The binder covered a surface of strands and loops on a DUF1573 domain-containing protein from Flavobacteriaceae. That surface included a loop of small residues, a loop mixing acidic and hydrophobic ones, and a strand bearing two arginines.

Target sequence: MKTYISIIIFMLAGLGTITAQNAAKFEFKAEVIDYGDIQKGSDGTQIFTFKNIGDSPLIIENVYSSCGCTVPTWTKSAVAPGKSGEIKVKYDTDIVGPIRRTITIYSNADESPKAIKIKGRVMEPIN

Starting antibody Fv: VH: EVQLQQSGPELVKPGASVKISCKASGYTFTDFYMNWMKQSPEKSLEWIGEIQVADEKTTDNQKFKAKATLTVDKSSSTAYMQLKSLTSEDSAVYYCARNSYEYWGQGTSVTVSS VL: DIVLTQSPASLAVSLGQRATISCRASESLIHYGDIELQWYQQKPGQPPKVLIYADLGLNSGVPARFSGSGSGTDFSLNIHPVEEDDIAMYFCQQIKPHPQTFGGGTKLEIK

Folding the sequences together gives this model.
Amino acid sequence: MKTYISIIIFMLAGLGTITAQNAAKFEFKAEVIDYGDIQKGSDGTQIFTFKNIGDSPLIIENVYSSCGCTVPTWTKSAVAPGKSGEIKVKYDTDIVGPIRRTITIYSNADESPKAIKIKGRVMEPIN
Amino acid sequence: EVQLQQSGPELVKPGASVKISCKASGYTFTDFYMNWMKQSPEKSLEWIGEIQVADEKTTDNQKFKAKATLTVDKSSSTAYMQLKSLTSEDSAVYYCARNSYEYWGQGTSVTVSS
Amino acid sequence: DIVLTQSPASLAVSLGQRATISCRASESLIHYGDIELQWYQQKPGQPPKVLIYADLGLNSGVPARFSGSGSGTDFSLNIHPVEEDDIAMYFCQQIKPHPQTFGGGTKLEIK
Repeated sequence: MKTYISIIIFMLAGLGTITAQNAAKFEFKAEVIDYGDIQKGSDGTQIFTFKNIGDSPLIIENVYSSCGCTVPTWTKSAVAPGKSGEIKVKYDTDIVGPIRRTITIYSNADESPKAIKIKGRVMEPIN
Repeated sequence: EVQLQQSGPELVKPGASVKISCKASGYTFTDFYMNWMKQSPEKSLEWIGEIQVADEKTTDNQKFKAKATLTVDKSSSTAYMQLKSLTSEDSAVYYCARNSYEYWGQGTSVTVSS
Repeated sequence: DIVLTQSPASLAVSLGQRATISCRASESLIHYGDIELQWYQQKPGQPPKVLIYADLGLNSGVPARFSGSGSGTDFSLNIHPVEEDDIAMYFCQQIKPHPQTFGGGTKLEIK
């Protein structure tokens, strides 16, 4: 009679996990991108690539940066389970000095808001 | 060199509409956002809203949602703000600024008089 | 909406002395460890110019006598020593969350 208890526990755990597994979920290739040292006026573009490893379509609702010096653009269409999307950020490289910014992603994913980061430094031209 | 050139001063009657332009040069227009601000005499700046130039999505300050409409023309690298149903409370200098606020337009004076 | 309260509204300072301008936010301006406040100088007939970026970093070409400090809800702009070129209006601004908001401004004059 103890065999029935094990089967029942497994079935109840399976039902609970099915409900919890319906969320969309980010998997980023990198959550921090380092520009390194770049020159003033250089191309400030970086691309954060992610995969939807959840069971539901992933929809990005909005993306904010911590300052106006960083412009995000992102995949606007729903990202189906197993498919990929991107968040492109453009740093204003006319601003000399350290790069240290957080990009905040609002979505229907299991973690929302989600933070990704850029770092680096914009250098003044020596000559 | 980055420049934001705004349209000239407007003197208008109550109830009219105006459309202020902000022509961008010296950078890729679609790479950045455009912000709009109001500065009344003796008052601080007020943020009207922003437009994400590439996808034309706007985020409006709710205070200005019924007053101001933000648009862009990508082919001419020009941002626009239309102000409607003007009253004396709308008399101000209006600015466009690129989203880092390093670059501002020179301002457009709007005067509403009866 | 976040309210930024600047004080004083007007400030008269002798040349060579310290000017301190306060900006208080109705809620914290720290977002994931980043500071969301900027400082501006505005001279008559001109648009505002950024003095201090959101991370309290001095804008390129701004004299080192300008500095920003503060955390959470309380921020200060310091000018030391004050020079004649500093006669202007000064504003603080919060960038996130939306709507973006500005402080009421502080007029700096030389005594």

Binder residues are marked HC (heavy chain) or LC (light chain), and unmarked residues belong to the target. Numbering is sequential along each chain. All structures and binding effects were computed rather than measured.

## Trial 1

LC D34->A/LC E36->Y replaced two acids that rested against S66, with the aspartate also hydrogen-bonding to S66 and T102. Predicted binding was far worse than for the starting design. No reliable binding geometry emerged, so lost hydrogen bonds and crowding by the tyrosine were only possible explanations.

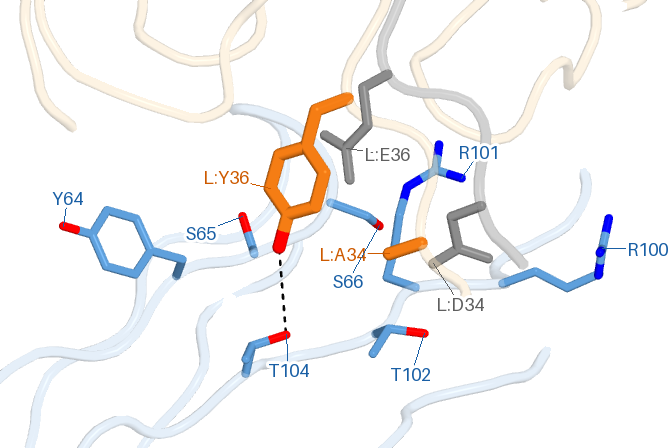
LC D34->A/LC E36->Y near S66, R101 and T102, with old side chains gray, new ones orange and target residues blue. The close-ups each come from a single predicted structure, whose polar contacts are dashed; the text counts only contacts that most of the models share.

## Trial 2

HC F32->G/HC R98->Q removed a ring lying against K90 and D92 and an arginine salt-bridged to D92 and D94. Following these changes, modelled binding was reduced. Neither new residue held a contact and the binder shifted, suggesting that the original pair helped anchor it.

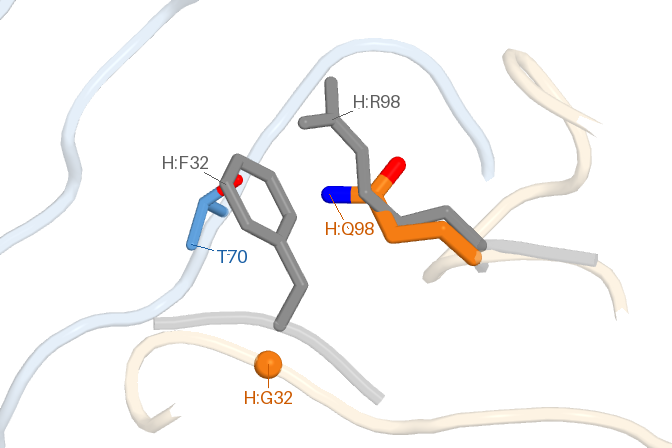
HC F32->G/HC R98->Q near T70, with the old binder laid onto the new pose.

## Trial 3

HC Y33->F/HC N99->Q altered a tyrosine that touched V71 and hydrogen-bonded to the P72 backbone, and an asparagine bonded to the G68 backbone. The prediction made this a non-event for binding. Phenylalanine kept only the V71 contact, while glutamine bonded to both the G68 and C69 backbones, perhaps compensating.

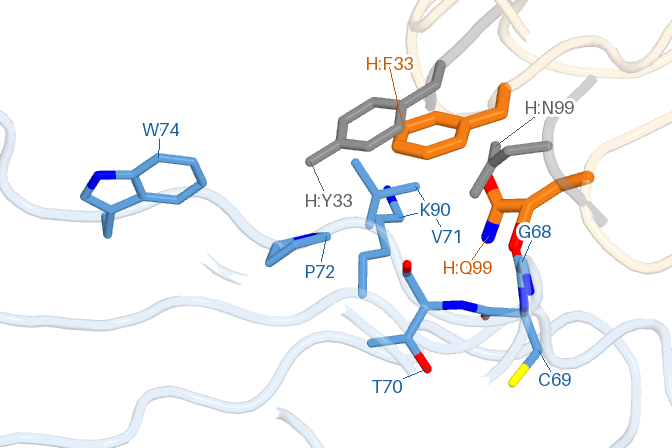
HC Y33->F/HC N99->Q beside G68, C69, V71 and P72.

## Trial 4

LC Y32->F/LC D34->F replaced a tyrosine against T102 and A115 and the aspartate bonded to S66 and T102. The calculation placed it level with the starting design. LC F32 met T102, T104 and P113, and LC F34 lay along R100, R101 and T102, so broader packing may have offset the lost hydrogen bonds.

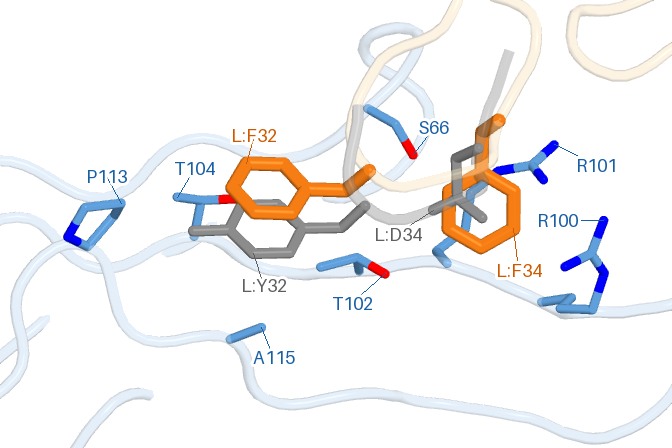
LC Y32->F/LC D34->F with R100, R101, T102, T104 and P113.

## Trial 5

HC S100->D/LC D34->G changed a serine hydrogen-bonded to D92 and, through its backbone, to G68, and removed the side chain holding S66 and T102. The predicted effect was much weaker binding. The binder could not be placed reliably, although repulsion between the new acid and D92 was a plausible contributor.

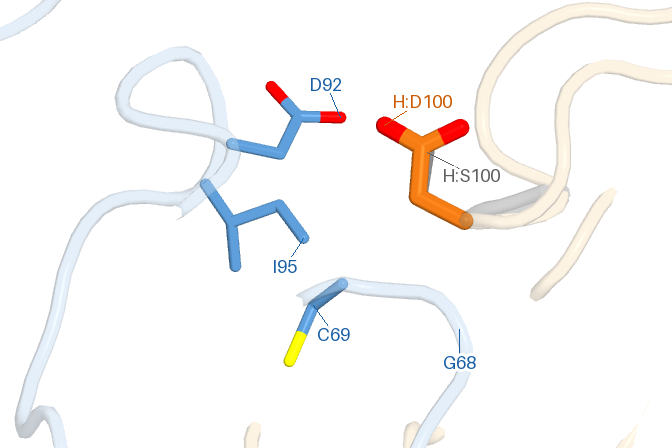
HC S100->D laid onto the earlier design's pose, near G68 and D92.

## Trial 6

HC R98->H/HC S100->Y replaced the arginine paired with D92 and D94 and the serine bonded to G68 and D92. With these changes, the binder was expected to bind less tightly. Histidine made only a hydrogen bond to D92, tyrosine pressed against C67, G68, I95 and R101, and the binder moved. The added packing apparently could not replace the salt bridges and original fit.

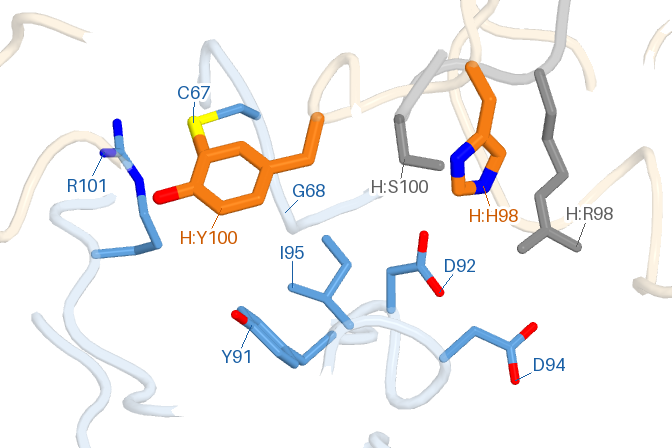
HC R98->H/HC S100->Y among G68, D92, D94, I95 and R101.

## Trial 7

HC N99->G/LC G33->E removed the asparagine bonded to G68 and added an acid where glycine had made no lasting contact. Predicted binding was better than at the start, and both changes were carried forward.

HC G99 only grazed G68, as LC E33 did R100. Elsewhere, HC Y33 settled against G68 and LC S60 bonded to E124. A resettled loop or attraction to R100 may have helped, but the contacts gave no clear explanation.

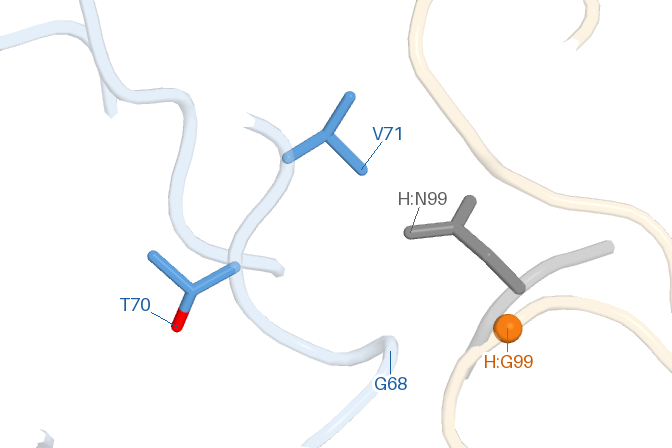
HC N99->G beside G68, T70 and V71.

## Trial 8

HC R98->E/LC D34->N reversed the charge facing D92 and D94 and neutralized an acid touching R101 and T102. Following this pair, computed binding fell below that of the best design so far. Asparagine kept the T102 hydrogen bonds, so the likelier cause was the glutamate, which traded two salt bridges for a negative charge beside D92.

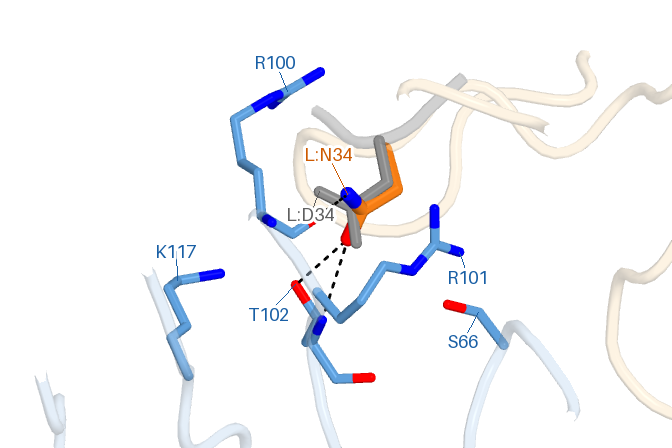
LC D34->N with R100, R101 and T102.

## Trial 9

HC Y33->T/LC E36->A shortened a tyrosine against G68 and V71 and a glutamate that touched S66 and paired with R101. As modelled, this made little difference and was not kept. Threonine still reached V71, while alanine lost contact. Gains elsewhere, including a salt bridge from HC D55 to K76, may have balanced the losses.

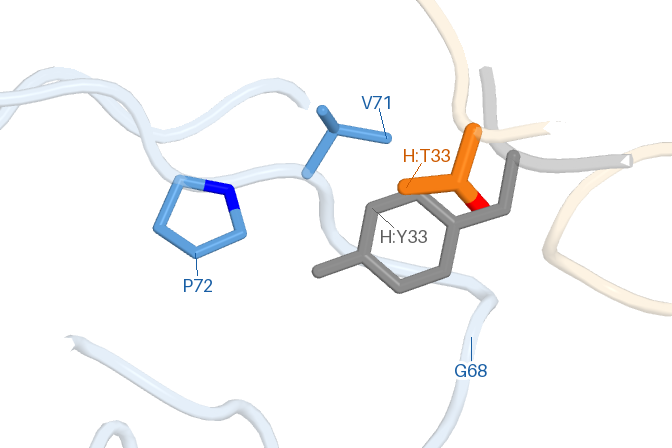
HC Y33->T near G68, V71 and P72.

## Trial 10

HC E102->D/LC G57->N shortened an acid close to D92 and replaced a glycine with no stable contact. The prediction placed it far above the best design so far, and both changes were kept.

Asparagine rested against P98, LC Y53 bonded to the V96 backbone, and LC D34 gained a salt bridge to R101. Because HC D102 still faced like charges, now D92 and D94, a better light-chain fit seemed the likelier reason, though neither change was tested alone.

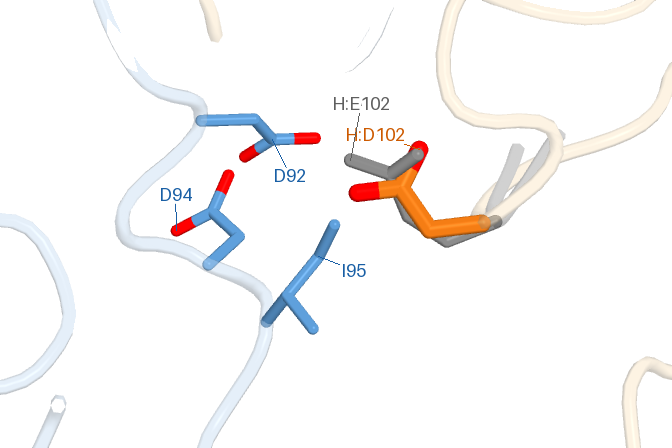
HC E102->D beside D92, D94 and I95.

## Trial 11

HC Y101->F/LC D55->G altered a tyrosine without a lasting target contact and an aspartate paired with R100 and R101. The expected effect was weaker binding. Neither replacement engaged the target, and a new salt bridge from LC E33 to R100 apparently did not make up for the two lost.

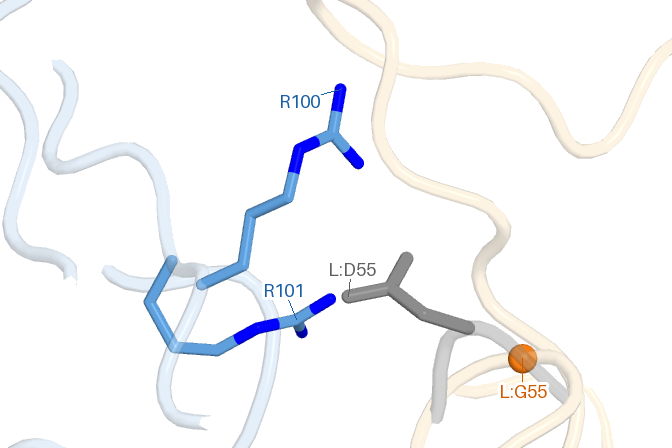
LC D55->G with R100 and R101.

## Trial 12

HC Y33->L/LC D34->N replaced the ring on V71 and the acid bound to R101 and T102. With this pair, the binder was predicted to hold the target less firmly. Leucine only brushed G68 and V71, while asparagine kept the T102 bonds but lost the R101 salt bridge. Either loss could have mattered.

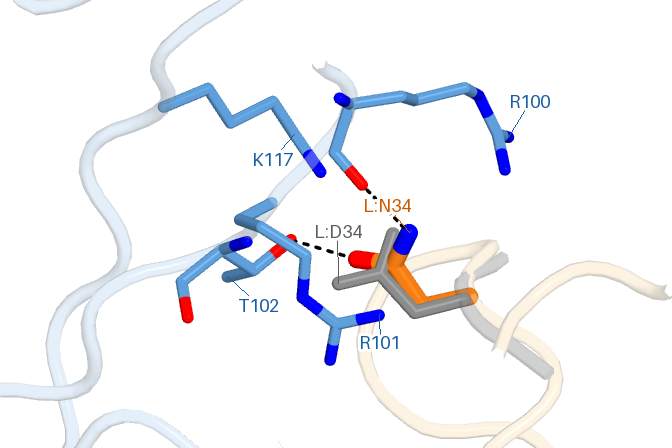
LC D34->N near R100, R101 and T102.

## Trial 13

HC D31->P/LC D34->R replaced two aspartates, the first paired with K90 and the second bound to R101 and T102. Against the best design so far, predicted binding was far worse. No dependable complex emerged, but removing two salt bridges and placing arginine near R100 and R101 was plausibly costly.

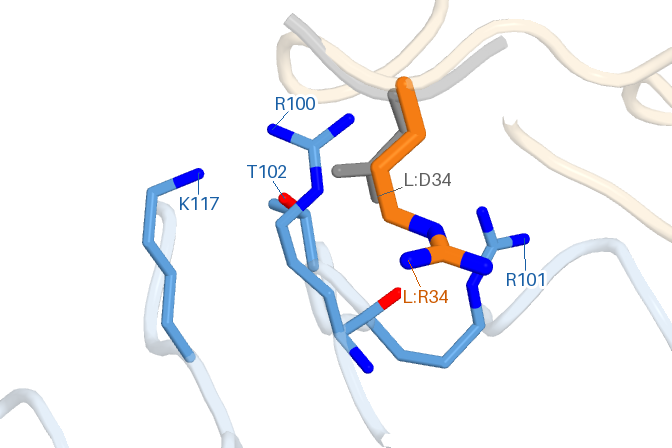
LC D34->R laid onto the earlier design's pose, near R100, R101 and K117.

## Trial 14

LC Y53->Q/LC D55->Y changed a framework tyrosine that touched I95 and bonded to the V96 and P98 backbones, plus the acid paired with R100 and R101. Following these changes, modelled binding was sharply reduced. Glutamine kept only I95, the new tyrosine contacted only R100, and LC D34 lost its R101 salt bridge. The combined loss of charge pairs and backbone bonds probably explained the drop.

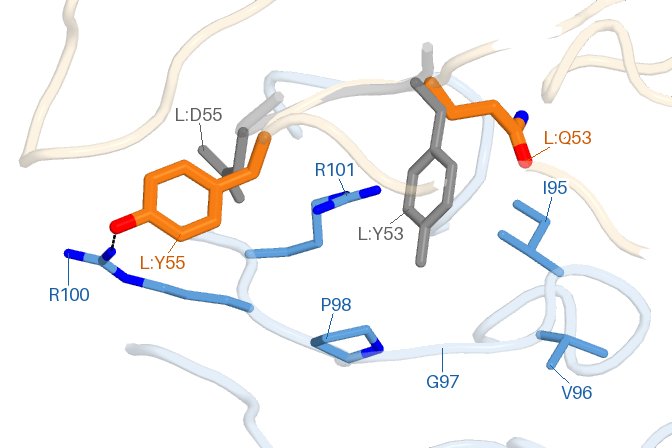
LC Y53->Q/LC D55->Y with I95, V96, P98, R100 and R101.

## Trial 15

HC Y33->R/HC S100->T replaced the tyrosine on V71 and the serine against C69 and D92. By the prediction, this was a loss for binding. Arginine left V71 for the S65 backbone, while threonine preserved the D92 hydrogen bond. Uncovering V71 or adding a methyl group may have spoiled the fit.

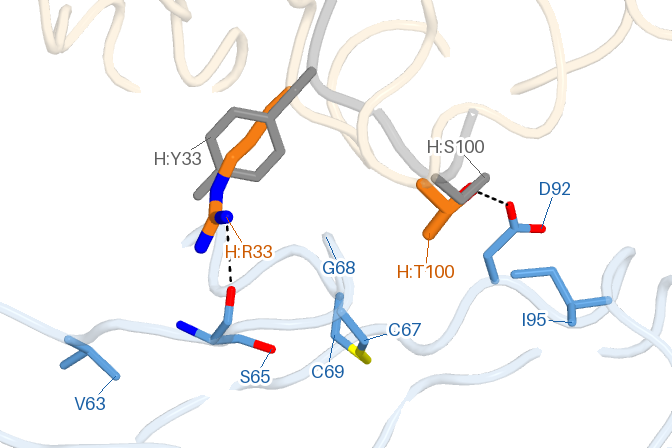
HC Y33->R/HC S100->T among S65, G68, C69 and D92.

## Trial 16

HC D102->L/LC E36->N replaced the acid near D92 and D94 and a glutamate bonded to S66 and paired with R101. The calculation placed it above the best design so far, and both changes were kept.

Leucine nestled against D94 and I95, HC Y103 regained a hydrogen bond to D94, and asparagine hydrogen-bonded to R101. Exchanging repulsion for packing was a likely benefit, although the changes were not separated.

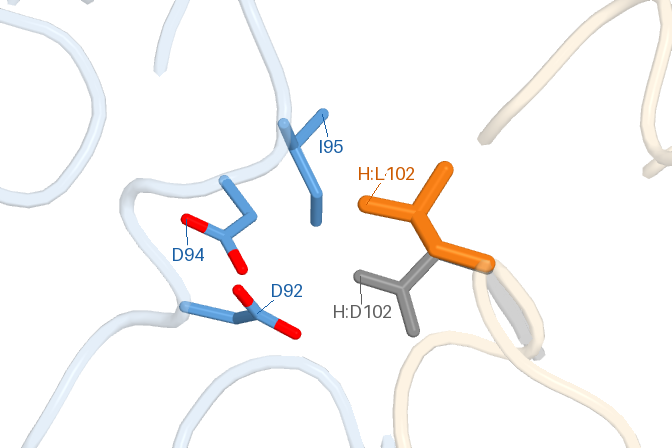
HC D102->L beside D92, D94 and I95.

## What the target wants

The overall best design came from trial 16 and was predicted to bind far better than the start. Its net changes were HC N99->G/HC E102->L/LC G33->E/LC E36->N/LC G57->N.

Final sequence: VH: EVQLQQSGPELVKPGASVKISCKASGYTFTDFYMNWMKQSPEKSLEWIGEIQVADEKTTDNQKFKAKATLTVDKSSSTAYMQLKSLTSEDSAVYYCARGSYLYWGQGTSVTVSS VL: DIVLTQSPASLAVSLGQRATISCRASESLIHYEDINLQWYQQKPGQPPKVLIYADLNLNSGVPARFSGSGSGTDFSLNIHPVEEDDIAMYFCQQIKPHPQTFGGGTKLEIK

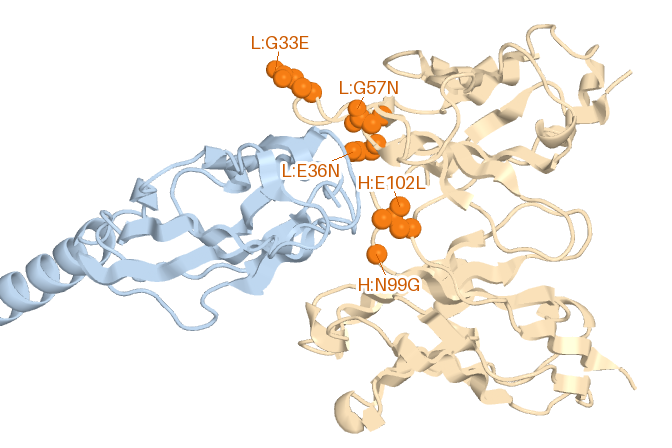
The final complex, with the target pale blue, the binder pale orange and side chains that differ from the start as orange spheres.

Because changes came in pairs, preferences at single positions remain inferences. At the acidic loop, the predictions favored HC R98 pairing with D92 and D94, a small hydrogen-bonding HC S100, and a nonpolar HC L102 against I95. Nearby, V71 accepted tyrosine, phenylalanine or threonine at HC 33, whereas designs with leucine or arginine fared worse.

At the basic strand, they favored an acid at LC 55 for R100 and R101, with LC Y53 and LC N57 covering I95 and P98. LC 34 suited a hydrogen-bonding aspartate, although a well-packed phenylalanine was tolerated, and LC 36 did not need a charge.

The predictions argued against removing the HC R98 or LC D55 salt bridges, enlarging or charging HC S100, and making LC 34 tiny or positive.